Engineer: The target is an octopus F5/8 type C domain-containing protein: MCSLIQDKTRVRVSSVLNRDVKQFGKSGLFDCRDDTCWNSSEGTPQWILVDLGIQAEIKEIAISFQGGFAGKDCWIETSSSVNSNELKYLCKFYPEDNSTLQIFPLKESPTAQLIKIVFHTSTDFYGRIIVYKLDIIGVDLTEK

The starting minibinder is: NERFERKVRKYLAKISMNLDKIEEVQDLLSDPGISEEEREIYEEALARVEEFLRELVEEFMEFIREYLRSQ

Structure prediction before any mutation:
């Protein structure tokens, strides 16, 4: 079981604070896991859409927020298709409002290529989300 | 070095966001029309942001101290 984030992984996000993609954009979710972040703009919901570029059995999501800007009522959608219109609800999760790395095991371990993490509400009054790290842990199902 | 400067900018950005949030919550608290329930919520939020800011500043100072030791 290992990180499913690879060079072929592609990410889209709902918004970026002040449209400053370089400082607050999605690239900060995976590079140098200690010192980068995604900062959303105001409003709800906010989301991260991950295309793994492979089919995988998803075991857990690891995520750290900035305390005060954490997801509150959150859920996960997945699809084995590359078409985001085919995303299906999987489960809810409720992060704690702090900056620790939090692990959310996925009970059913779905097979997927697309994972959408939806922050329906935030611990921030204006809906902002700050994510320092996001990792997706599971089993690569590519033939072998 | 570029990695050090990048981490310093990230810490300063995080600190700035927390300072902005403190100001935002203080502005909410300054409205005489808020309810007692709203006041309690905002006061709790302010205390939590202050705690998050303190933790962040301590982390930043430790990062600087470790960098200086490596020089």
């Amino acid at each position: 079981m290992c990180s499913l984030i690879q060079d072929k992984t592609r990410v889209r996000v709902s918004s970026v604070l002040n449209r400053d993609v370089k400082q607050f954009g999605k690239s900060g979710l995976f590079d140098c896991r200690d010192d980068t972040c995604w900062n959303s703009s105001e409003g709800t919901p906010q989301w991260i859409l991950v295309d793994l570029g492979i089919q995988a059995e998803i075991k857990e999501i690891a995520i750290s927020f900035q305390g005060g800007f954490a997801g509150k009522d959150c859920w996960i959608e997945t699809s084995s298709s590359v078409n985001s219109n085919e995303l299906k609800y999987l489960c809810k999760f409720y992060p704690e409002d702090n900056s620790t790395l939090q692990i959310f095991p996925l009970k059913e371990s779905p097979t997927a290529q697309l994972i959408k993490i939806v922050f329906h509400t935030s611990t921030d009054f204006y809906g902002r989300i700050i994510v320092y790290k996001l990792d997706i842990i599971g089993v690569d199902l590519t033939e072998k | 070095n570029e990695r050090f400067e990048r981490k310093v900018r990230k810490y300063l950005a995080k600190i700035s966001m927390n300072l902005d949030k403190i100001e935002e919550v203080q502005d909410l608290l300054s409205d005489p029309g808020i309810s007692e329930e709203e006041r309690e919520i905002y006061e709790e939020a302010l205390a939590r942001v202050e705690e998050f800011l303190r933790e962040l500043v301590e982390e930043f100072m430790e990062f600087i101290r470790e960098y200086l030791r490596s020089q």

What does the site look like?

Analyst: It is mostly loops. The target offers acidic Asp34, Asp35, Asp97 and Asp124, exposed backbone at Gly67 and Gly68, and hydrophobic surface at Phe69, Phe125, Ile130 and Tyr132. Two binder helices lie against it. Every structure and outcome here is computed, not measured.

Engineer: The first step changes binder arginine 3 to methionine, lysine 21 to arginine and arginine 48 to aspartate. Arg3 has no steady contact. Lys21 touches target Gly68 and Phe69 and pairs with Asp124, while Arg48 pairs with target Asp97. Is predicted binding improved?

Analyst: No, it regresses, so the starting design stays. No reliable pose emerges. Aspartate facing target Asp97 could be repulsive, but the substitutions cannot be separated.

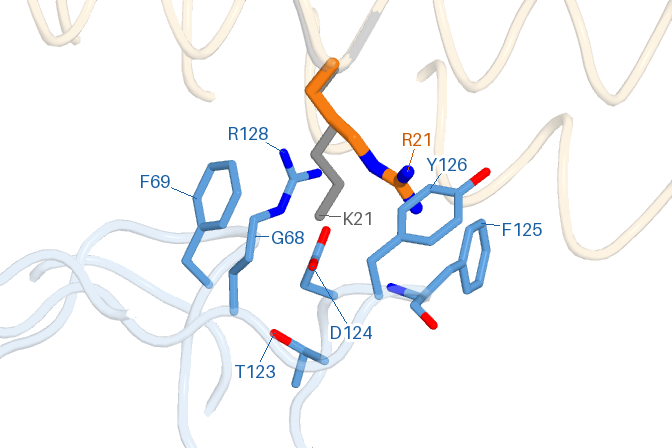
Binder lysine 21 to arginine, overlaid on the earlier pose near target Gly68, Phe69 and Asp124, with old side chain gray, new orange and target blue. Dashes in these pictures mark polar contacts in a single prediction; a bond that most other predictions lack is treated as absent in the text.

Engineer: Next come alanine 13 to methionine and methionine 17 to phenylalanine. Ala13 grazes target Gln23, and Met17 rests on target Leu17, Phe69 and Ile130. Where does this variant stand?

Analyst: Ahead in the prediction, and it becomes the working design. Met13 reaches target Asp35, Cys37 and Tyr132, while Phe17 meets target Phe24, Cys37, Gln66, Ile130 and Tyr132. Together, the larger side chains probably fill this partly hydrophobic patch better.

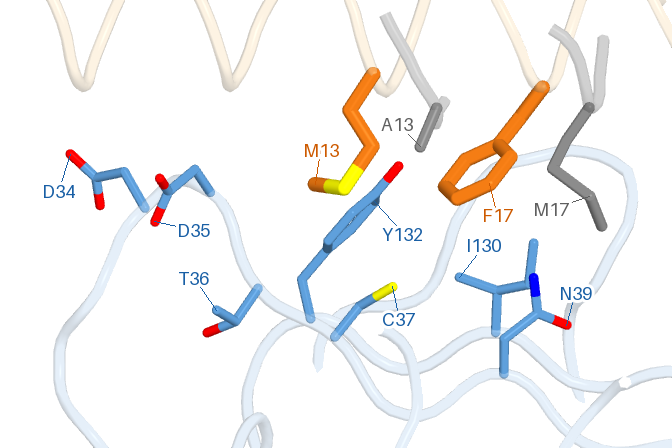
Binder alanine 13 to methionine and methionine 17 to phenylalanine, beside target Cys37, Ile130 and Tyr132.

Engineer: Binder Arg9 forms a salt bridge with target Asp35. Is complex formation favoured or disfavoured by arginine 9 to lysine?

Analyst: Neither, as modelled, and Arg9 stays. Lysine only brushes target Asp35, so either that bridge matters little or keeping the charge suffices.

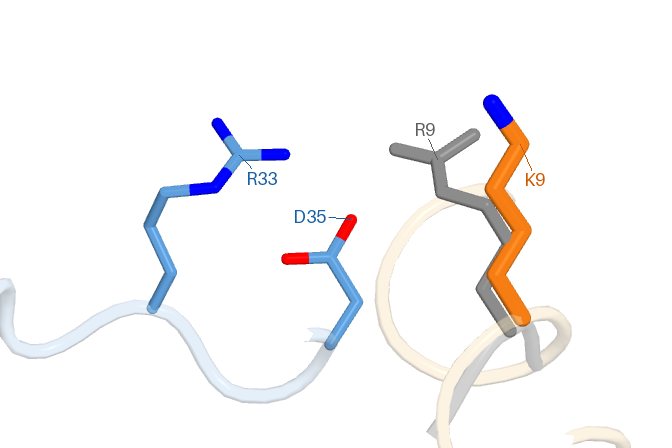
Binder arginine 9 to lysine, near target Arg33 and Asp35.

Engineer: Rate valine 25 to isoleucine with tyrosine 42 to histidine for affinity. Val25 skims target Phe125, and Tyr42 lies against it.

Analyst: Negative in the prediction, so both are dropped. Ile25 has no steady contact, and His42 still meets target Phe125, perhaps covering it less well. Binder Glu24 also loses its bridge to target Arg128, and binder Phe17 leaves target Phe24.

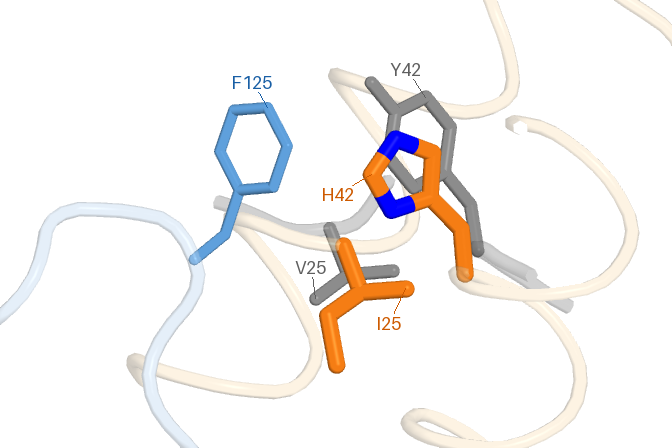
Binder valine 25 to isoleucine and tyrosine 42 to histidine, around target Phe125.

Engineer: Binder Lys14 rests on target Tyr132, and Asp20 has no steady partner. Do lysine 14 to arginine and aspartate 20 to leucine improve binding?

Analyst: No, predicted binding is neither better nor worse, and neither is kept. Arg14 preserves the contact with target Tyr132, and Leu20 only grazes target Arg128, so little seems to change.

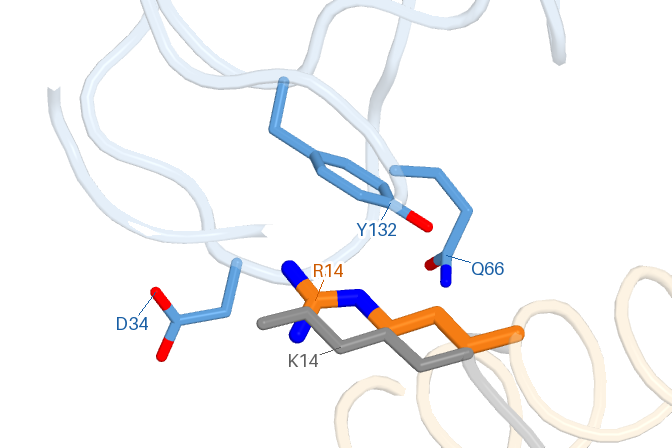
Binder lysine 14 to arginine, near target Asp34, Gln66 and Tyr132.

Engineer: Now lysine 14 to arginine comes with aspartate 20 to threonine and valine 49 to glutamine. Lys14 touches target Tyr132; the other two have no steady contacts. Where does that stand?

Analyst: Far ahead by prediction, and all three enter the working design. Arg14 stays on target Tyr132, Thr20 finds no steady partner, and Gln49 hydrogen-bonds to the backbone of target Gly67. Glutamine can satisfy exposed backbone where valine's side chain cannot. That is a plausible explanation, though this substitution is not isolated.

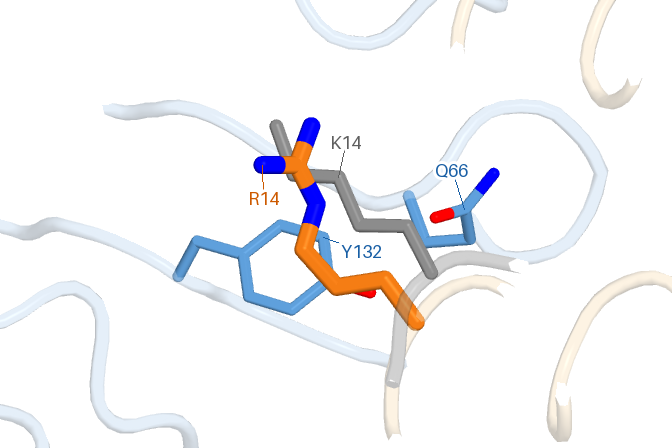
Binder lysine 14 to arginine, beside target Gln66 and Tyr132.

Engineer: Binder Asn18 hydrogen-bonds to target Gln66. Does asparagine 18 to valine favour or disfavour the complex?

Analyst: Neither, computationally, so Asn18 remains. Valine hardly reaches target Gln66, while binder Lys7 gains a bridge to target Asp34. The hydrogen bond seems dispensable, or its loss is offset.

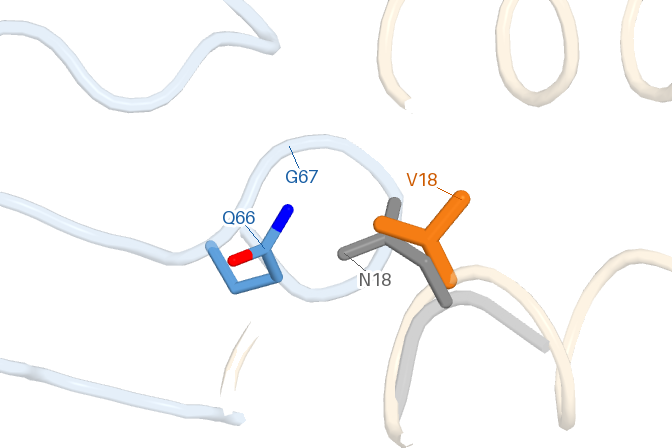
Binder asparagine 18 to valine, near target Gln66 and Gly67.

Engineer: Binder Arg6 now makes only glancing contact with target Asp34. How does arginine 6 to glutamine rate for affinity?

Analyst: Positive, most likely, in the prediction, and Gln6 joins the working design. It sits against target Arg33 and Asp35 and hydrogen-bonds to Asp34's backbone. Binder Lys7 and Arg9 gain bridges to target Asp34 and Asp35, respectively. A shorter, neutral side chain may settle more easily beside the target's positive Arg33.

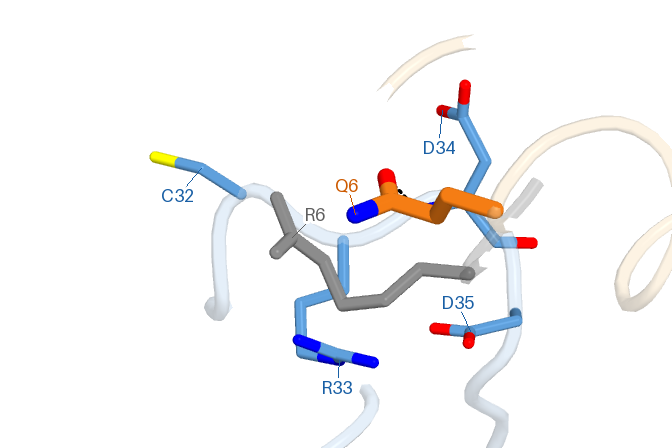
Binder arginine 6 to glutamine, against target Arg33, Asp34 and Asp35.

Engineer: Binder Ile41 leans on target Phe125. Is isoleucine 41 to glutamate an improvement?

Analyst: No, predicted binding is about the same, and Ile41 stays. Glutamate also touches the target's ring, perhaps through its carbon stem, so this position appears tolerant.

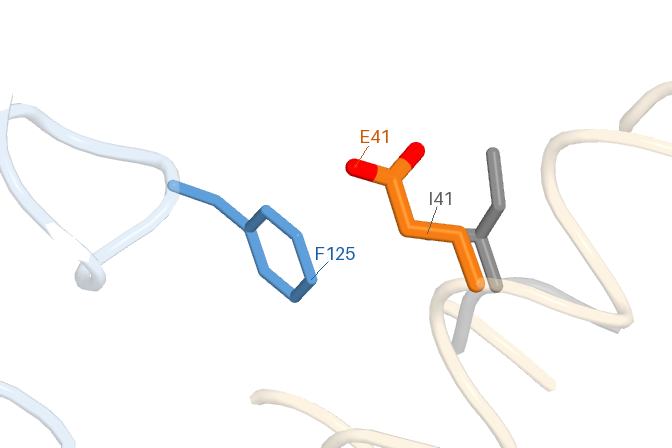
Binder isoleucine 41 to glutamate, beside target Phe125.

Engineer: Take lysine 10 to arginine, asparagine 18 to glutamine and arginine 48 to tyrosine. Lys10 touches target Asp34, Asn18 bonds to target Gln66, and Arg48 grips target Asp97's side chain and backbone. Where does this variant fall?

Analyst: Far behind the working design in the prediction, and it is discarded. Arg10 reaches target Asp35, Thr36 and Tyr132, and Gln18 bonds to target Gln66 and Gly67. But Tyr48 has no steady contact, and binder Gln6 and Lys7 lose their bonds to target Asp34. Those losses may outweigh the gains.

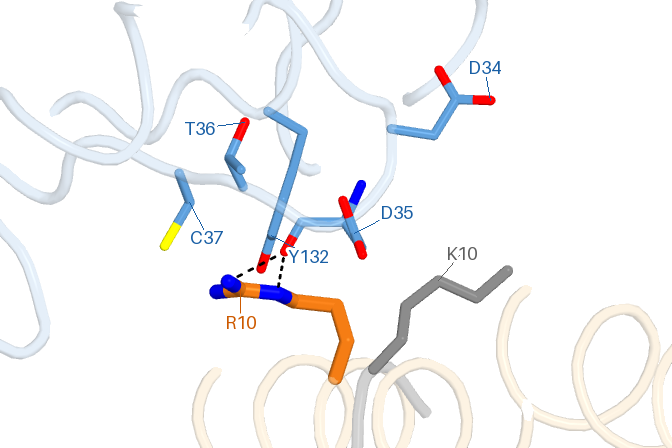
Binder lysine 10 to arginine, near target Asp34, Asp35, Thr36 and Tyr132.

Engineer: Binder Arg14 touches target Tyr132, while Lys21 holds target Gly68, Phe69 and Asp124. Do arginine 14 to glutamine and lysine 21 to asparagine favour or disfavour the complex?

Analyst: It is strongly disfavoured as modelled, so neither is kept. Gln14 retains target Tyr132 and adds Gln66, but Asn21 keeps only target Phe69. Asparagine is uncharged and probably too short to replace lysine's links. Binder Gln49 also loses target Gly67.

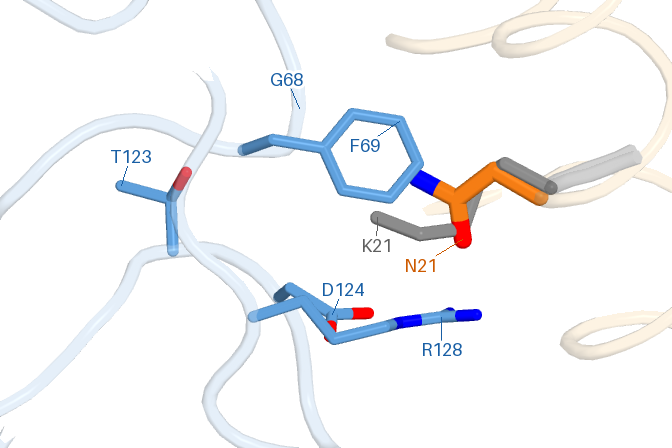
Binder lysine 21 to asparagine, near target Gly68, Phe69 and Asp124.

Engineer: Rate asparagine 18 to aspartate, at the position that bonds to target Gln66.

Analyst: Negative for predicted affinity, so Asn18 stays. The bond survives, yet binder Gln6 loses its hold on target Arg33, Asp34 and Asp35. Since valine is tolerated here, the added negative charge may be the trouble at this acidic site.

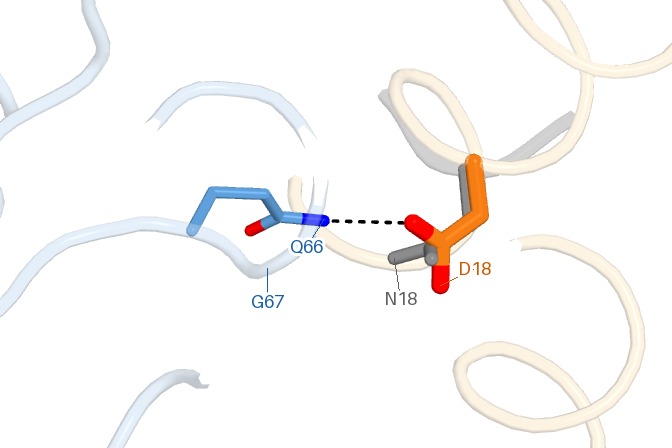
Binder asparagine 18 to aspartate, beside target Gln66 and Gly67.

Engineer: Binder Arg3 now pairs with target Asp34, and Lys21 still links target Gly68, Phe69 and Asp124. Do arginine 3 to lysine and lysine 21 to tyrosine improve binding?

Analyst: No, the prediction is a large regression, and both are dropped. Lys3 has no steady contact. Tyr21 lies against target Phe69 and Phe125 but loses the Gly68 bond and Asp124 bridge. Aromatic packing apparently does not make up for the polar links lost at both positions.

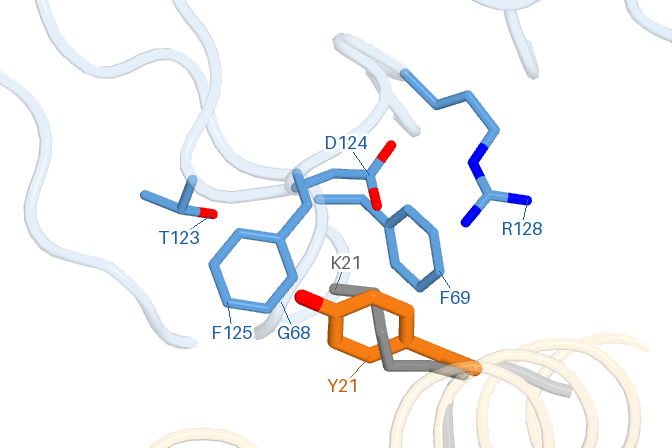
Binder lysine 21 to tyrosine, among target Phe69, Asp124 and Phe125.

Engineer: Consider glutamate 24 to tyrosine, alanine 45 to arginine and phenylalanine 52 to leucine. Glu24 pairs with target Arg128, near Asp124. Ala45 touches target Phe125, and Phe52 covers target Gly67, Asp97 and Asn98. Where does that stand?

Analyst: Far behind by prediction, so the working design holds. With no trustworthy pose, the cause is unclear. Losing Glu24's charge, crowding position 45 or shrinking Phe52 could each contribute.

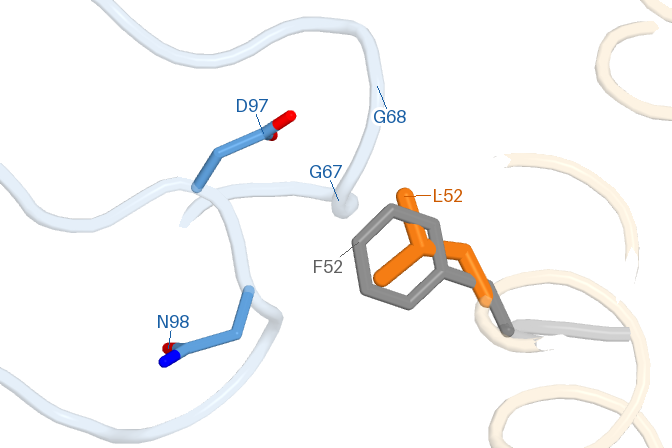
Binder phenylalanine 52 to leucine, near target Gly67, Asp97 and Asn98.

Engineer: What about lysine 10 to glutamine, arginine 48 to glutamate and phenylalanine 52 to isoleucine? Lys10 touches target Asp34, Arg48 pairs with target Asp97, and Phe52 spans target Gly67, Asp97 and Asn98. Is the complex favoured or disfavoured?

Analyst: Strongly disfavoured in the prediction, and none carries forward. Gln10 bonds to target Asp34's backbone, but Glu48 faces the like charge of target Asp97, and Ile52 retains only target Gly67. Repulsion and reduced coverage are both plausible causes.

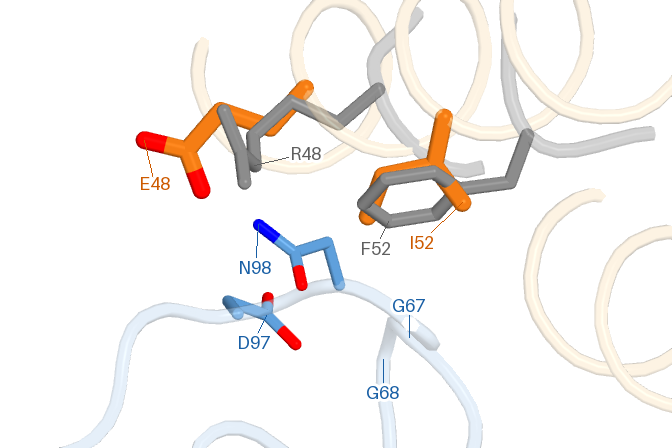
Binder arginine 48 to glutamate and phenylalanine 52 to isoleucine, near target Gly67, Asp97 and Asn98.

Engineer: Binder Arg3 pairs with target Asp34, which Lys10 also touches. How do arginine 3 to asparagine and lysine 10 to glutamate rate?

Analyst: Negative, most likely, for predicted affinity, and both are set aside. Asn3 loses the bridge. Glu10 bonds to the backbone of target Asp34 and Asp35 but brings negative charge beside both, and binder Gln6 loses its backbone bond. This loop probably prefers positive neighbours.

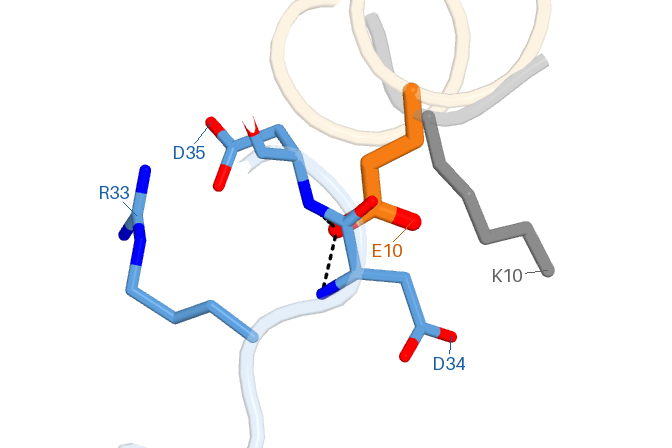
Binder lysine 10 to glutamate, near target Arg33, Asp34 and Asp35.

Engineer: Which design comes out best?

Analyst: The one carrying Gln6, Met13, Arg14, Phe17, Thr20 and Gln49, predicted to bind far better than the start, with a confidently modelled interface: NERFEQKVRKYLMRISFNLTKIEEVQDLLSDPGISEEEREIYEEALARQEEFLRELVEEFMEFIREYLRSQ

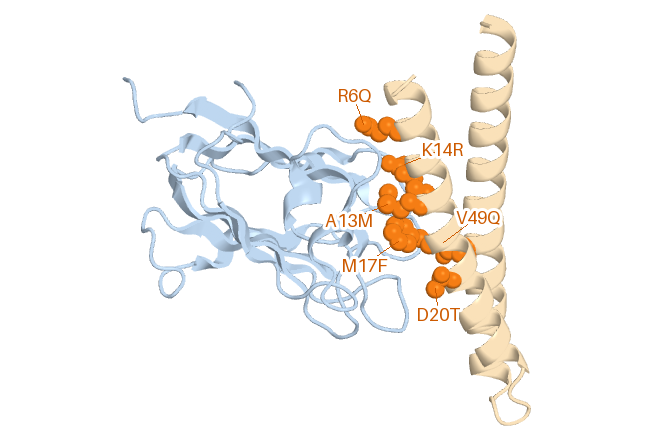
The whole final complex, with target pale blue, binder pale orange and side chains differing from the start as orange spheres.

Engineer: What does this target want from a binder?

Analyst: On the first helix, the predictions favour neutral Gln6 among basic residues facing target Asp34 and Asp35, and bulky hydrophobic Met13 and Phe17 around target Tyr132. They favour Lys21 reaching target Gly68 and Asp124, with Glu24 opposite target Arg128.

On the second helix, they favour Tyr42 against target Phe125, Arg48 paired with target Asp97, Gln49 bonding to target Gly67, and aromatic Phe52 alongside. Binder positions 9 and 41 show some tolerance.

They argue against acidic residues at binder positions 10, 18 and 48, and against replacing Lys21 or shrinking Phe52. Apart from position 18, those cautions rest on combined substitutions, so the individual effects remain uncertain.